# A Nanobody Against a Pseudovibrio Regulator, Side Chain by Side Chain

The target was a regulator from the bacterium Pseudovibrio, and the chain shown may be only one domain of it. The binder was a nanobody of 116 residues. Everything described here, from the structures to the changes in binding, came out of a computer and not from the bench. Residues are numbered sequentially along each chain as shown.

Target sequence: MTQENERKLSDLIDNGEEPIVYVIVGRGWEEDEGEAEDAIPFNIILTAVDDDSAIRRSLEALGEQGYASAELDQIGLVTEEPDEPTLADAYRDALAGNVAIISFKEG

Starting design: EVKLVESGGGLVQPGGSLRLSCAASGSLLLFSTNGWYRQTPGKQRDLVADISIEGNTYYGDSVKGRFTISRDNTKNTVYLQMNSLKPEDTAVYYCYGMTSSKRVYWGQGTQVTVSS

## How the starting design sat

The nanobody covered two neighboring features of the target: a helical stretch from Ile55 to Glu64 and a strand from Ala68 to Leu72. Its CDR3 ran alongside that strand, with binder residues Lys102, Val104 and Trp106 forming backbone-to-backbone hydrogen bonds to the target's Leu72, Ala70 and Ala68. Trp106 also lay across a greasy patch that included the target's Leu59 and Leu62.

The binder's framework met the helical side. Arg45 used its side chain to hydrogen-bond to the backbone of the target's Gly63, and Leu47 packed on the target's Arg56 and Glu60. From CDR2, Asp50 formed a salt bridge with the target's Arg56, and Tyr58 packed on that same arginine. One awkward spot was the binder's Glu1, which sat near the target's Glu33, a like charge.

In each round, swaps were made on the best design so far, called the current lead. A swap was carried forward only if the prediction improved.

## CDR2 and the target's Arg56

Round 1 combined D50L and R103E. In the starting design, Asp50 held the salt bridge with the target's Arg56, while Arg103, in CDR3, packed on the target's Trp29 and Glu71 and hydrogen-bonded to its Ser69. In this model, D50L with R103E appeared to leave the binder much worse at binding the target, so the lead stayed put. No reliable pose came back, so the new contacts can't be read. Charge offers a likely reason: leucine cannot form a salt bridge, and Glu103 would bring a negative charge toward the target's Glu71. The pair doesn't show which swap did more harm.

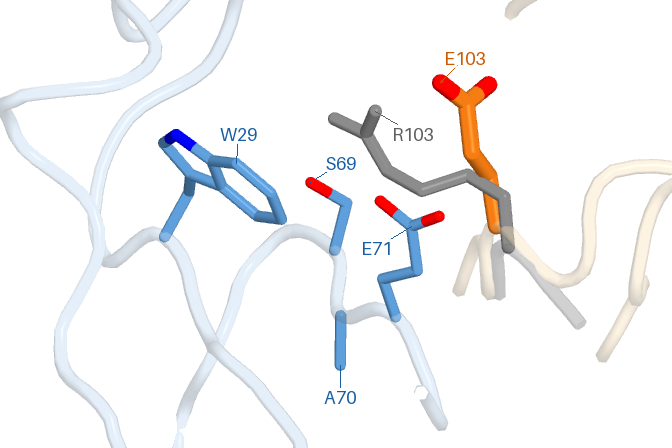
Close-up of R103E laid onto the earlier design's pose, near the target's Trp29, Ser69, Ala70 and Glu71; the old side chain is gray, the new one orange and the target's residues blue. In every panel, a dashed line is a polar contact in that particular model; only those that persist from model to model count as bonds in the text.

Round 2 combined Y58R and R103Q. Tyr58 packed on the target's Arg56, and Arg103 had the same contacts as before. I'd call Y58R with R103Q a clear loser for predicted binding to the target; the lead was unchanged. Again the model settled on no dependable pose. Arg58 would probably have put a second positive charge beside the target's Arg56, while Gln103 gave up a charge that suited the target's Glu71. Either could have contributed.

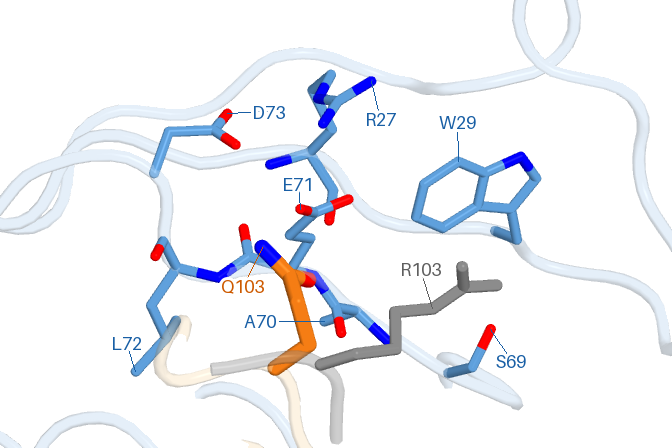
Close-up of R103Q laid onto the earlier design's pose, with the target's Trp29, Ser69, Ala70 and Glu71 among the residues drawn.

Round 3 tried Y58E alone, placing a negative charge where Tyr58 had packed on the target's Arg56. Following Y58E, this binder was predicted to bind the target far less tightly, and the swap was dropped. Glu58 still packed on the target's Arg56, and the like-charge approach between the binder's Glu1 and the target's Glu33 disappeared. Neither change accounts for so large a drop. What the swap did remove was an aromatic ring, which may matter here more than an extra opposite charge.

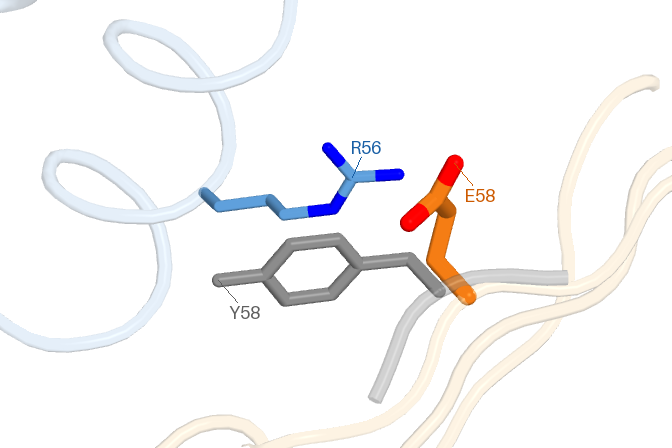
Close-up of Y58E beside the target's Arg56.

## The CDR3 strand

Round 4 changed two neighbors, V104Y and Y105F. Val104 packed on the target's Leu59 and shared a backbone-to-backbone hydrogen bond with its Ala70; Tyr105 packed on the target's Ser69. In this model, V104Y with Y105F appeared to leave the binder much worse at binding the target, and the lead held. No trustworthy pose emerged. Tyrosine is much bulkier than valine, so crowding at position 104 is a reasonable suspicion, though the pair can't prove it.

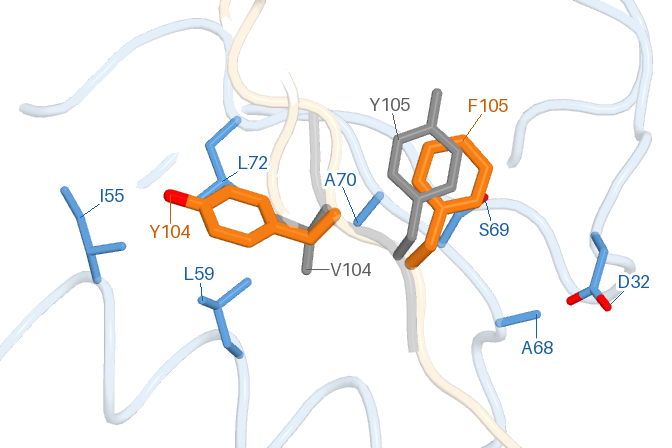
Close-up of V104Y and Y105F, with the target's Leu59, Ala68, Ser69 and Ala70 among the residues drawn.

Round 5 combined R103L and Y105A. Arg103 still packed on the target's Trp29 and Glu71 and bonded to its Ser69, and Tyr105 still packed on Ser69. I'd call R103L with Y105A a loser for predicted binding to the target, so neither swap was kept. Leu103 only grazed the target's Ala70, and Ala105 made slight contact with its Ala68 and Ser69. The likely cost was polarity at 103, since leucine can neither hydrogen-bond through its side chain nor offer a charge to the target's Glu71.

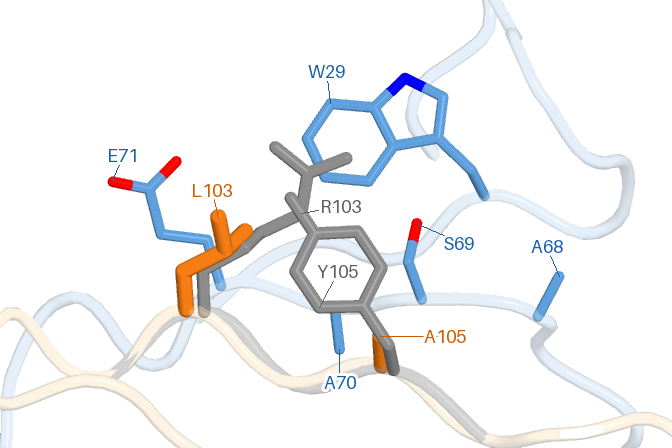
Close-up of R103L and Y105A, near the target's Trp29, Ala68, Ser69, Ala70 and Glu71.

Round 6 combined D50Q and V104P. Asp50 supplied the salt bridge to the target's Arg56; Val104 supplied the packing on Leu59 and the backbone pairing with Ala70. Following D50Q and V104P, this binder was predicted to bind the target far less tightly, and the lead stayed as it was. The model gave no pose worth interpreting. Glutamine is uncharged, and proline lacks the backbone N–H that strand pairing commonly uses, so both swaps plausibly hurt.

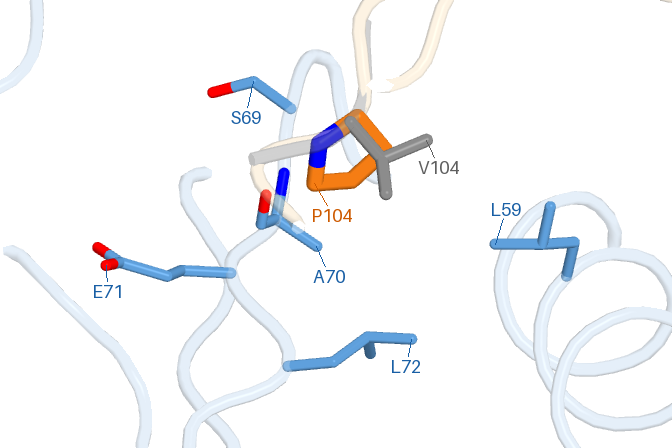
Close-up of V104P laid onto the earlier design's pose, near the target's Leu59, Ser69, Ala70, Glu71 and Leu72.

Round 7 tested R103P by itself, replacing the arginine that reached the target's Trp29, Ser69 and Glu71. In this model, R103P appeared to leave the binder much worse at binding the target, and the arginine stayed. The pose was too uncertain to show any new contacts. Proline is rigid and has no charged or polar side chain, so it probably suited neither the extended loop nor the acidic neighbor.

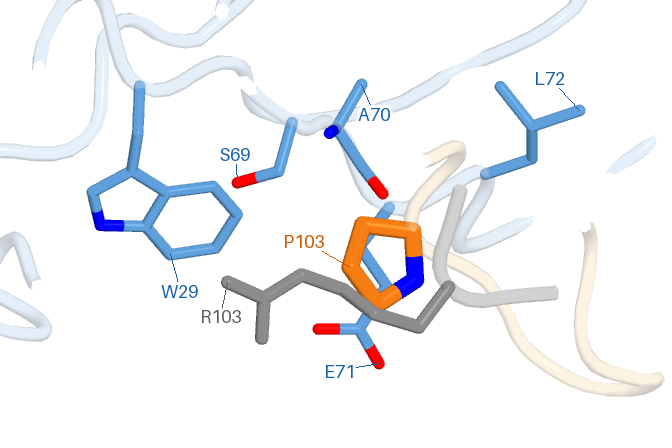
Close-up of R103P laid onto the earlier design's pose, near the target's Trp29, Ser69, Ala70, Glu71 and Leu72.

## Asp50 and Tyr58 again, with the CDR3 edge

Round 8 made the single swap D50Y, exchanging the salt-bridging aspartate for a large aromatic residue facing the target's Arg56. I'd call D50Y a heavy loser for predicted binding to the target; Asp50 was retained. No steady pose was found. With only one residue changed, the loss of the negative charge opposite the target's Arg56 is the natural suspect, and tyrosine's added bulk may have made things worse.

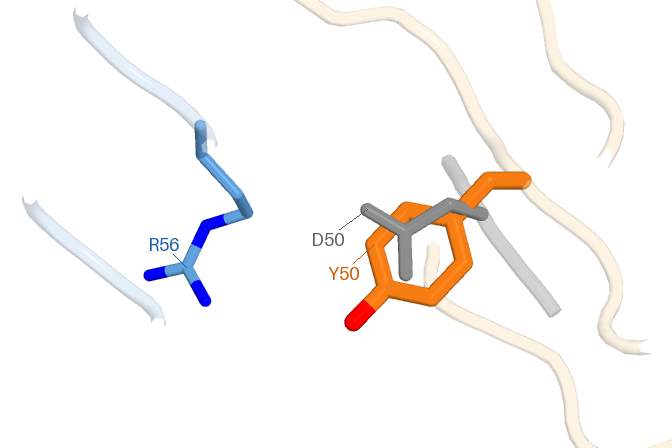
Close-up of D50Y beside the target's Arg56.

Round 9 paired Y58F with Y105D. Tyr58 packed on the target's Arg56, and Tyr105 packed on its Ser69. Following Y58F and Y105D, this binder was predicted to bind the target more tightly, and the pair became the current lead. Phe58 still packed on the target's Arg56, while Asp105 made only light contact with its Ala68 and Ser69. Elsewhere, the binder's Glu1 no longer sat near the target's Glu33, and Arg103 lost its packing on Trp29. Phe58 kept the aromatic ring and shed only a hydroxyl, but the contacts don't show where the gain came from, and the pair can't divide the credit.

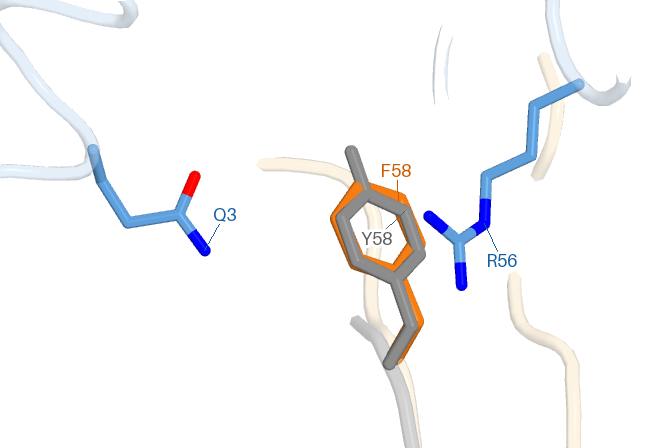
Close-up of Y58F, near the target's Gln3 and Arg56.

## Position 103 opposite Glu71

Round 10 tried R103I. In the new lead, Arg103 only brushed the target's Ala70 and Glu71. In this model, R103I appeared to leave the binder much worse at binding the target, so it was not carried forward. No reliable pose was available. Although the arginine's contacts had been slight, isoleucine offers only a greasy surface next to the acidic Glu71, which is a likely mismatch.

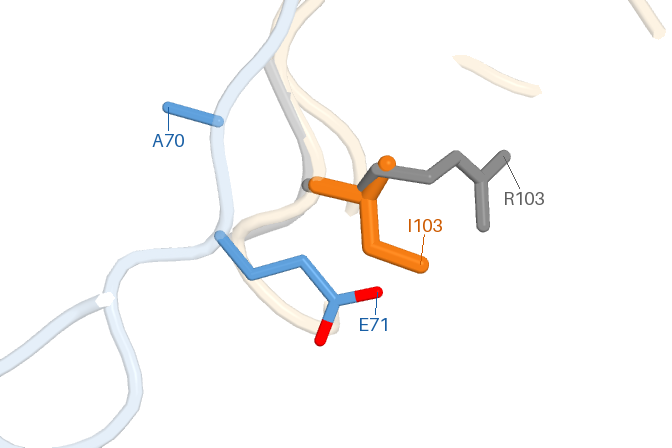
Close-up of R103I laid onto the earlier design's pose, near the target's Ala70 and Glu71.

Round 11 tried R103H at the same spot, again replacing an arginine with only slight contacts to the target's Ala70 and Glu71. I'd call R103H a winner for predicted binding to the target, and it joined the current lead. His103 packed on the target's Glu71 and formed a hydrogen bond to it. A polar ring able to hydrogen-bond probably suited this acidic neighbor.

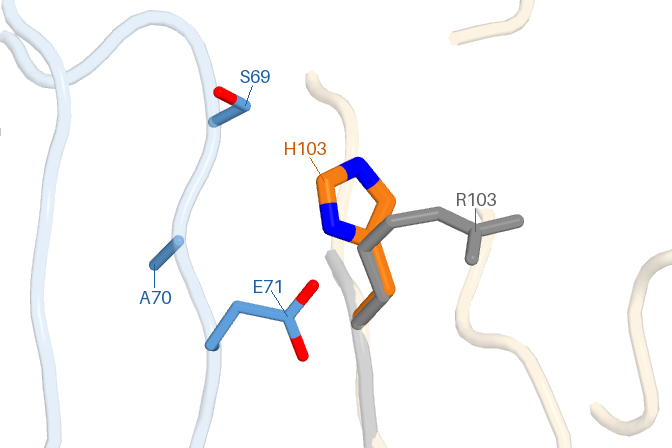
Close-up of R103H, near the target's Ser69, Ala70 and Glu71.

## Position 102 and its surroundings

Round 12 tested K102Y. Lys102 packed on the target's Ile55 and Leu72 and paired backbone to backbone with Leu72. Following K102Y, this binder was predicted to bind the target about as tightly as the current lead, so the lysine stayed. Tyr102 made the same set of contacts. That fits the even result: the backbone bond doesn't depend on the side chain, and both residues could cover the greasy patch.

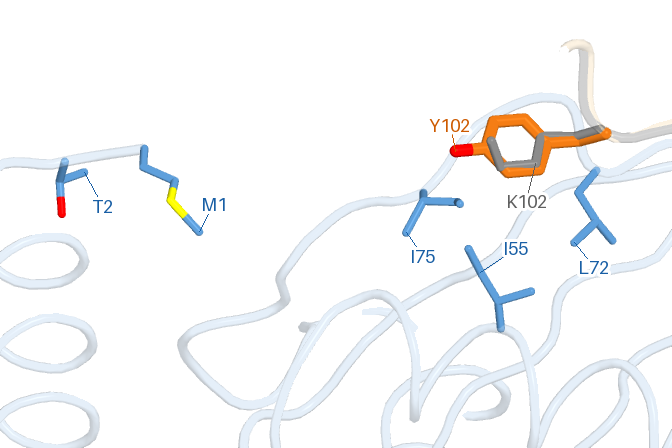
Close-up of K102Y, with the target's Ile55, Leu72 and Ile75 among the residues drawn.

Round 13 returned to CDR2 with D50V, again removing the partner of the target's Arg56. In this model, D50V appeared to leave the binder much worse at binding the target, and the lead was unchanged. This time the pose was readable: Val50 barely met the target's Arg56, and the binder's Gln44 lost its packing on the target's Glu64. An uncharged valine left the arginine without its salt bridge, the likeliest reason for the drop.

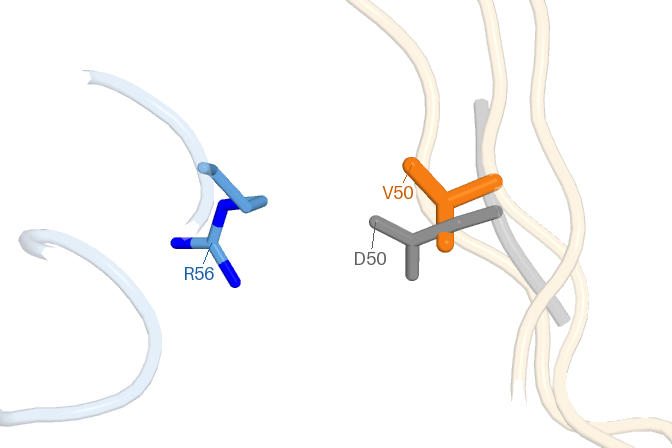
Close-up of D50V beside the target's Arg56.

Round 14 combined S101R and H103K. Ser101 lightly touched the target's Glu71 and Leu72, and His103 packed on and hydrogen-bonded to Glu71. I'd call S101R with H103K a loser for predicted binding to the target, so both were set aside. Arg101 just reached the target's Leu72, while Lys103 packed on Glu71 without the hydrogen bond. Positive charge near an acidic residue was evidently not enough by itself, and the missing bond is a plausible cost, though Arg101 may share the blame.

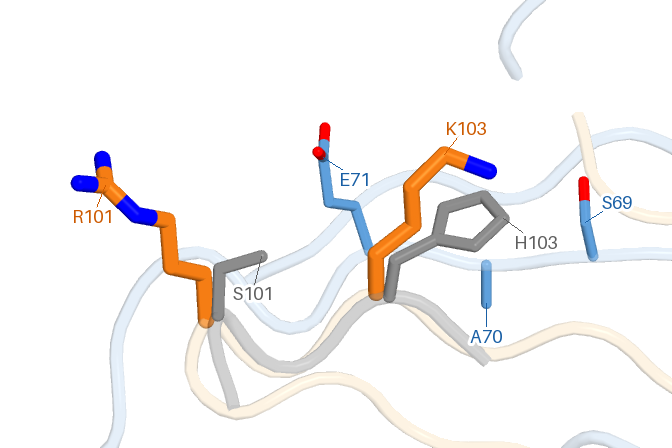
Close-up of S101R and H103K, near the target's Ser69, Ala70 and Glu71.

Round 15 combined S100L and K102R. Ser100 had no steady contact with the target; Lys102 had its packing on Ile55 and Leu72 and its backbone pairing. Following S100L and K102R, this binder was predicted to bind the target about as tightly as the current lead, which was kept. Leu100 also found no steady partner. Arg102 kept the backbone bond and packed on the target's Leu72 and Ile75, giving up Ile55. One greasy contact seems to have stood in for another.

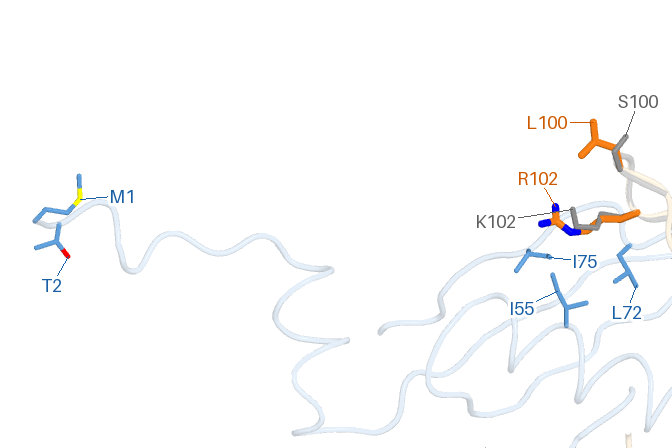
Close-up of S100L and K102R, with the target's Ile55, Leu72 and Ile75 among the residues drawn.

Round 16 tried K102L, starting from the same lysine contacts. In this model, K102L appeared to leave the binder no better or worse at binding the target, and Lys102 remained. Leu102 kept the backbone bond and the packing on the target's Leu72 but lost Ile55. The preserved backbone pairing may explain why this position was so forgiving.

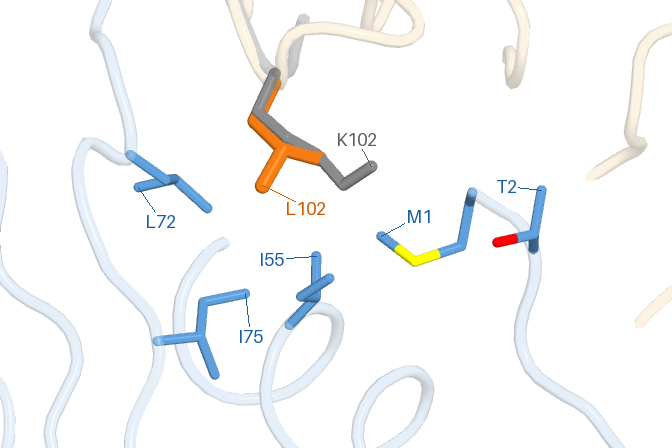
Close-up of K102L, with the target's Ile55, Leu72 and Ile75 among the residues drawn.

Round 17 combined Y96A and K102Y. Tyr96 packed on the target's Leu59, and Lys102 was as before. I'd call Y96A with K102Y a winner for predicted binding to the target, and the pair became the current lead. Ala96 had no steady contact, while Tyr102 packed on the target's Ile55, Leu72 and Ile75 and kept its backbone bond; the binder's Trp106 lost its packing on Ala68. K102Y alone had been neutral on this same lead, so the gain depended on adding Y96A, either in its own right or in combination. Perhaps the smaller alanine relieved some crowding, but the contacts don't establish that.

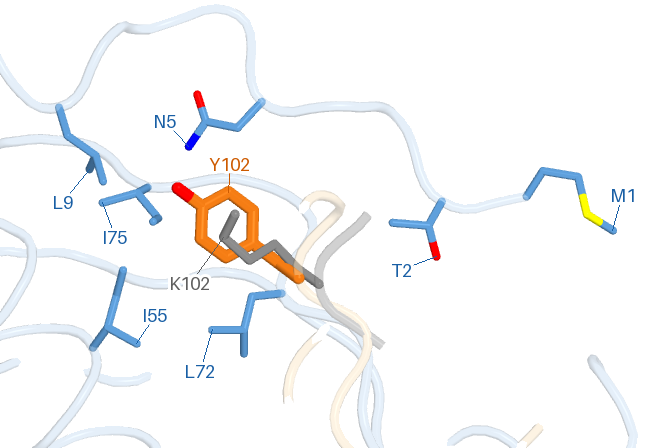
Close-up of K102Y, with the target's Ile55, Leu72 and Ile75 among the residues drawn.

## Outlying loops and position 105

Round 18 combined L29S in CDR1 with E54D in CDR2. Neither Leu29 nor Glu54 had a steady contact with the target. Following L29S and E54D, this binder was predicted to bind the target about as tightly as the current lead, so neither was adopted. Ser29 and Asp54 also stayed clear of the target, which fits the flat result.

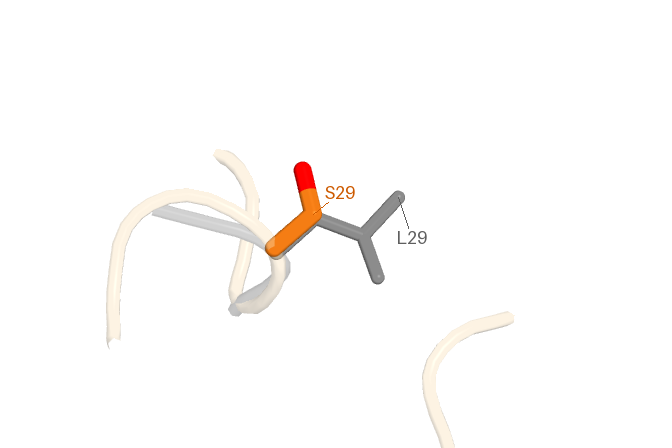
Close-up of L29S, where no target residue is close enough to be drawn.

Round 19 combined S32A and D105Y. Ser32 had no steady contact with the target, and Asp105 lightly touched its Ala68 and Ser69. In this model, S32A with D105Y appeared to leave the binder worse at binding the target, and the lead was kept. Ala32 still touched nothing steadily. Tyr105 packed on the target's Ser69, yet the binder's Tyr102 lost its contact with Ile55. That loss may be part of the cost, though S32A can't be ruled out.

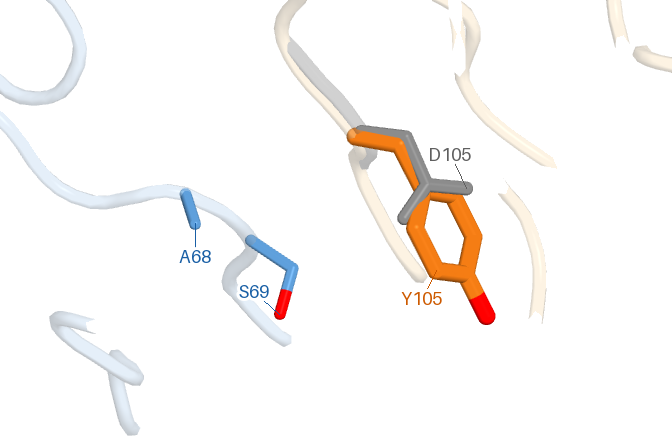
Close-up of D105Y, near the target's Ala68 and Ser69.

The best design overall was therefore the lead from round 17, carrying Y58F, Y96A, K102Y, R103H and Y105D. It was predicted to bind far better than the starting design, with a confidently modelled interface.

Final design: EVKLVESGGGLVQPGGSLRLSCAASGSLLLFSTNGWYRQTPGKQRDLVADISIEGNTFYGDSVKGRFTISRDNTKNTVYLQMNSLKPEDTAVYYCAGMTSSYHVDWGQGTQVTVSS

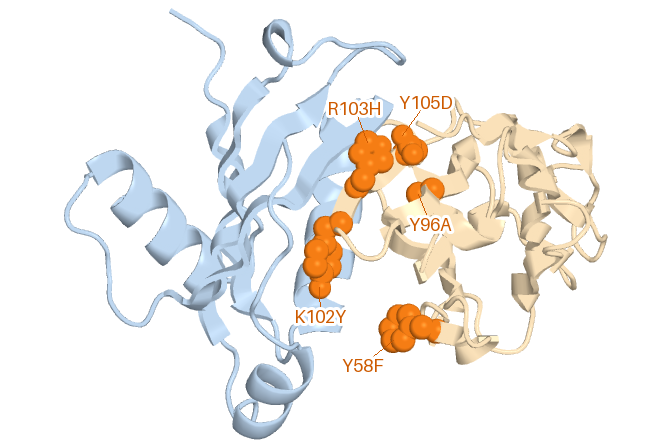
The whole final complex, with the target pale blue, the binder pale orange and the side chains that differ from the start shown as orange spheres.

## What this target wants from a binder

The predictions favor a binder that answers the target's Arg56 with a negative charge. Asp50 did this throughout, and every replacement tried there, whether greasy, aromatic or merely polar, came out much worse, twice as a lone swap. Beside it, position 58 favors an uncharged aromatic residue: Tyr and Phe both appeared in leads, while Glu failed alone and Arg failed in company.

Along the target's strand, the predictions favor keeping the backbone pairing made by binder residues 102, 104 and 106. Position 104 is best left as a modest greasy residue such as valine, since Tyr and Pro both fell in paired swaps. Position 102 is tolerant: Lys, Arg, Leu and Tyr all kept the backbone bond, and Tyr was part of a gain only alongside Y96A.

Opposite the target's Glu71, position 103 favors a side chain that can hydrogen-bond, with His the best tried. Pro and Ile failed alone; Leu, Glu, Gln and Lys fell in pairs, so their individual verdicts are less certain. At 105, Asp looks preferable to Tyr, but both comparisons included another swap.

The unchanged framework contacts from Arg45, Leu47 and Trp106 also belong to the final interface, although no round tested them. More contact was not always better: Ala96 and Asp105 touched the target less than the tyrosines they replaced, yet both sit in the design with the best predicted binding.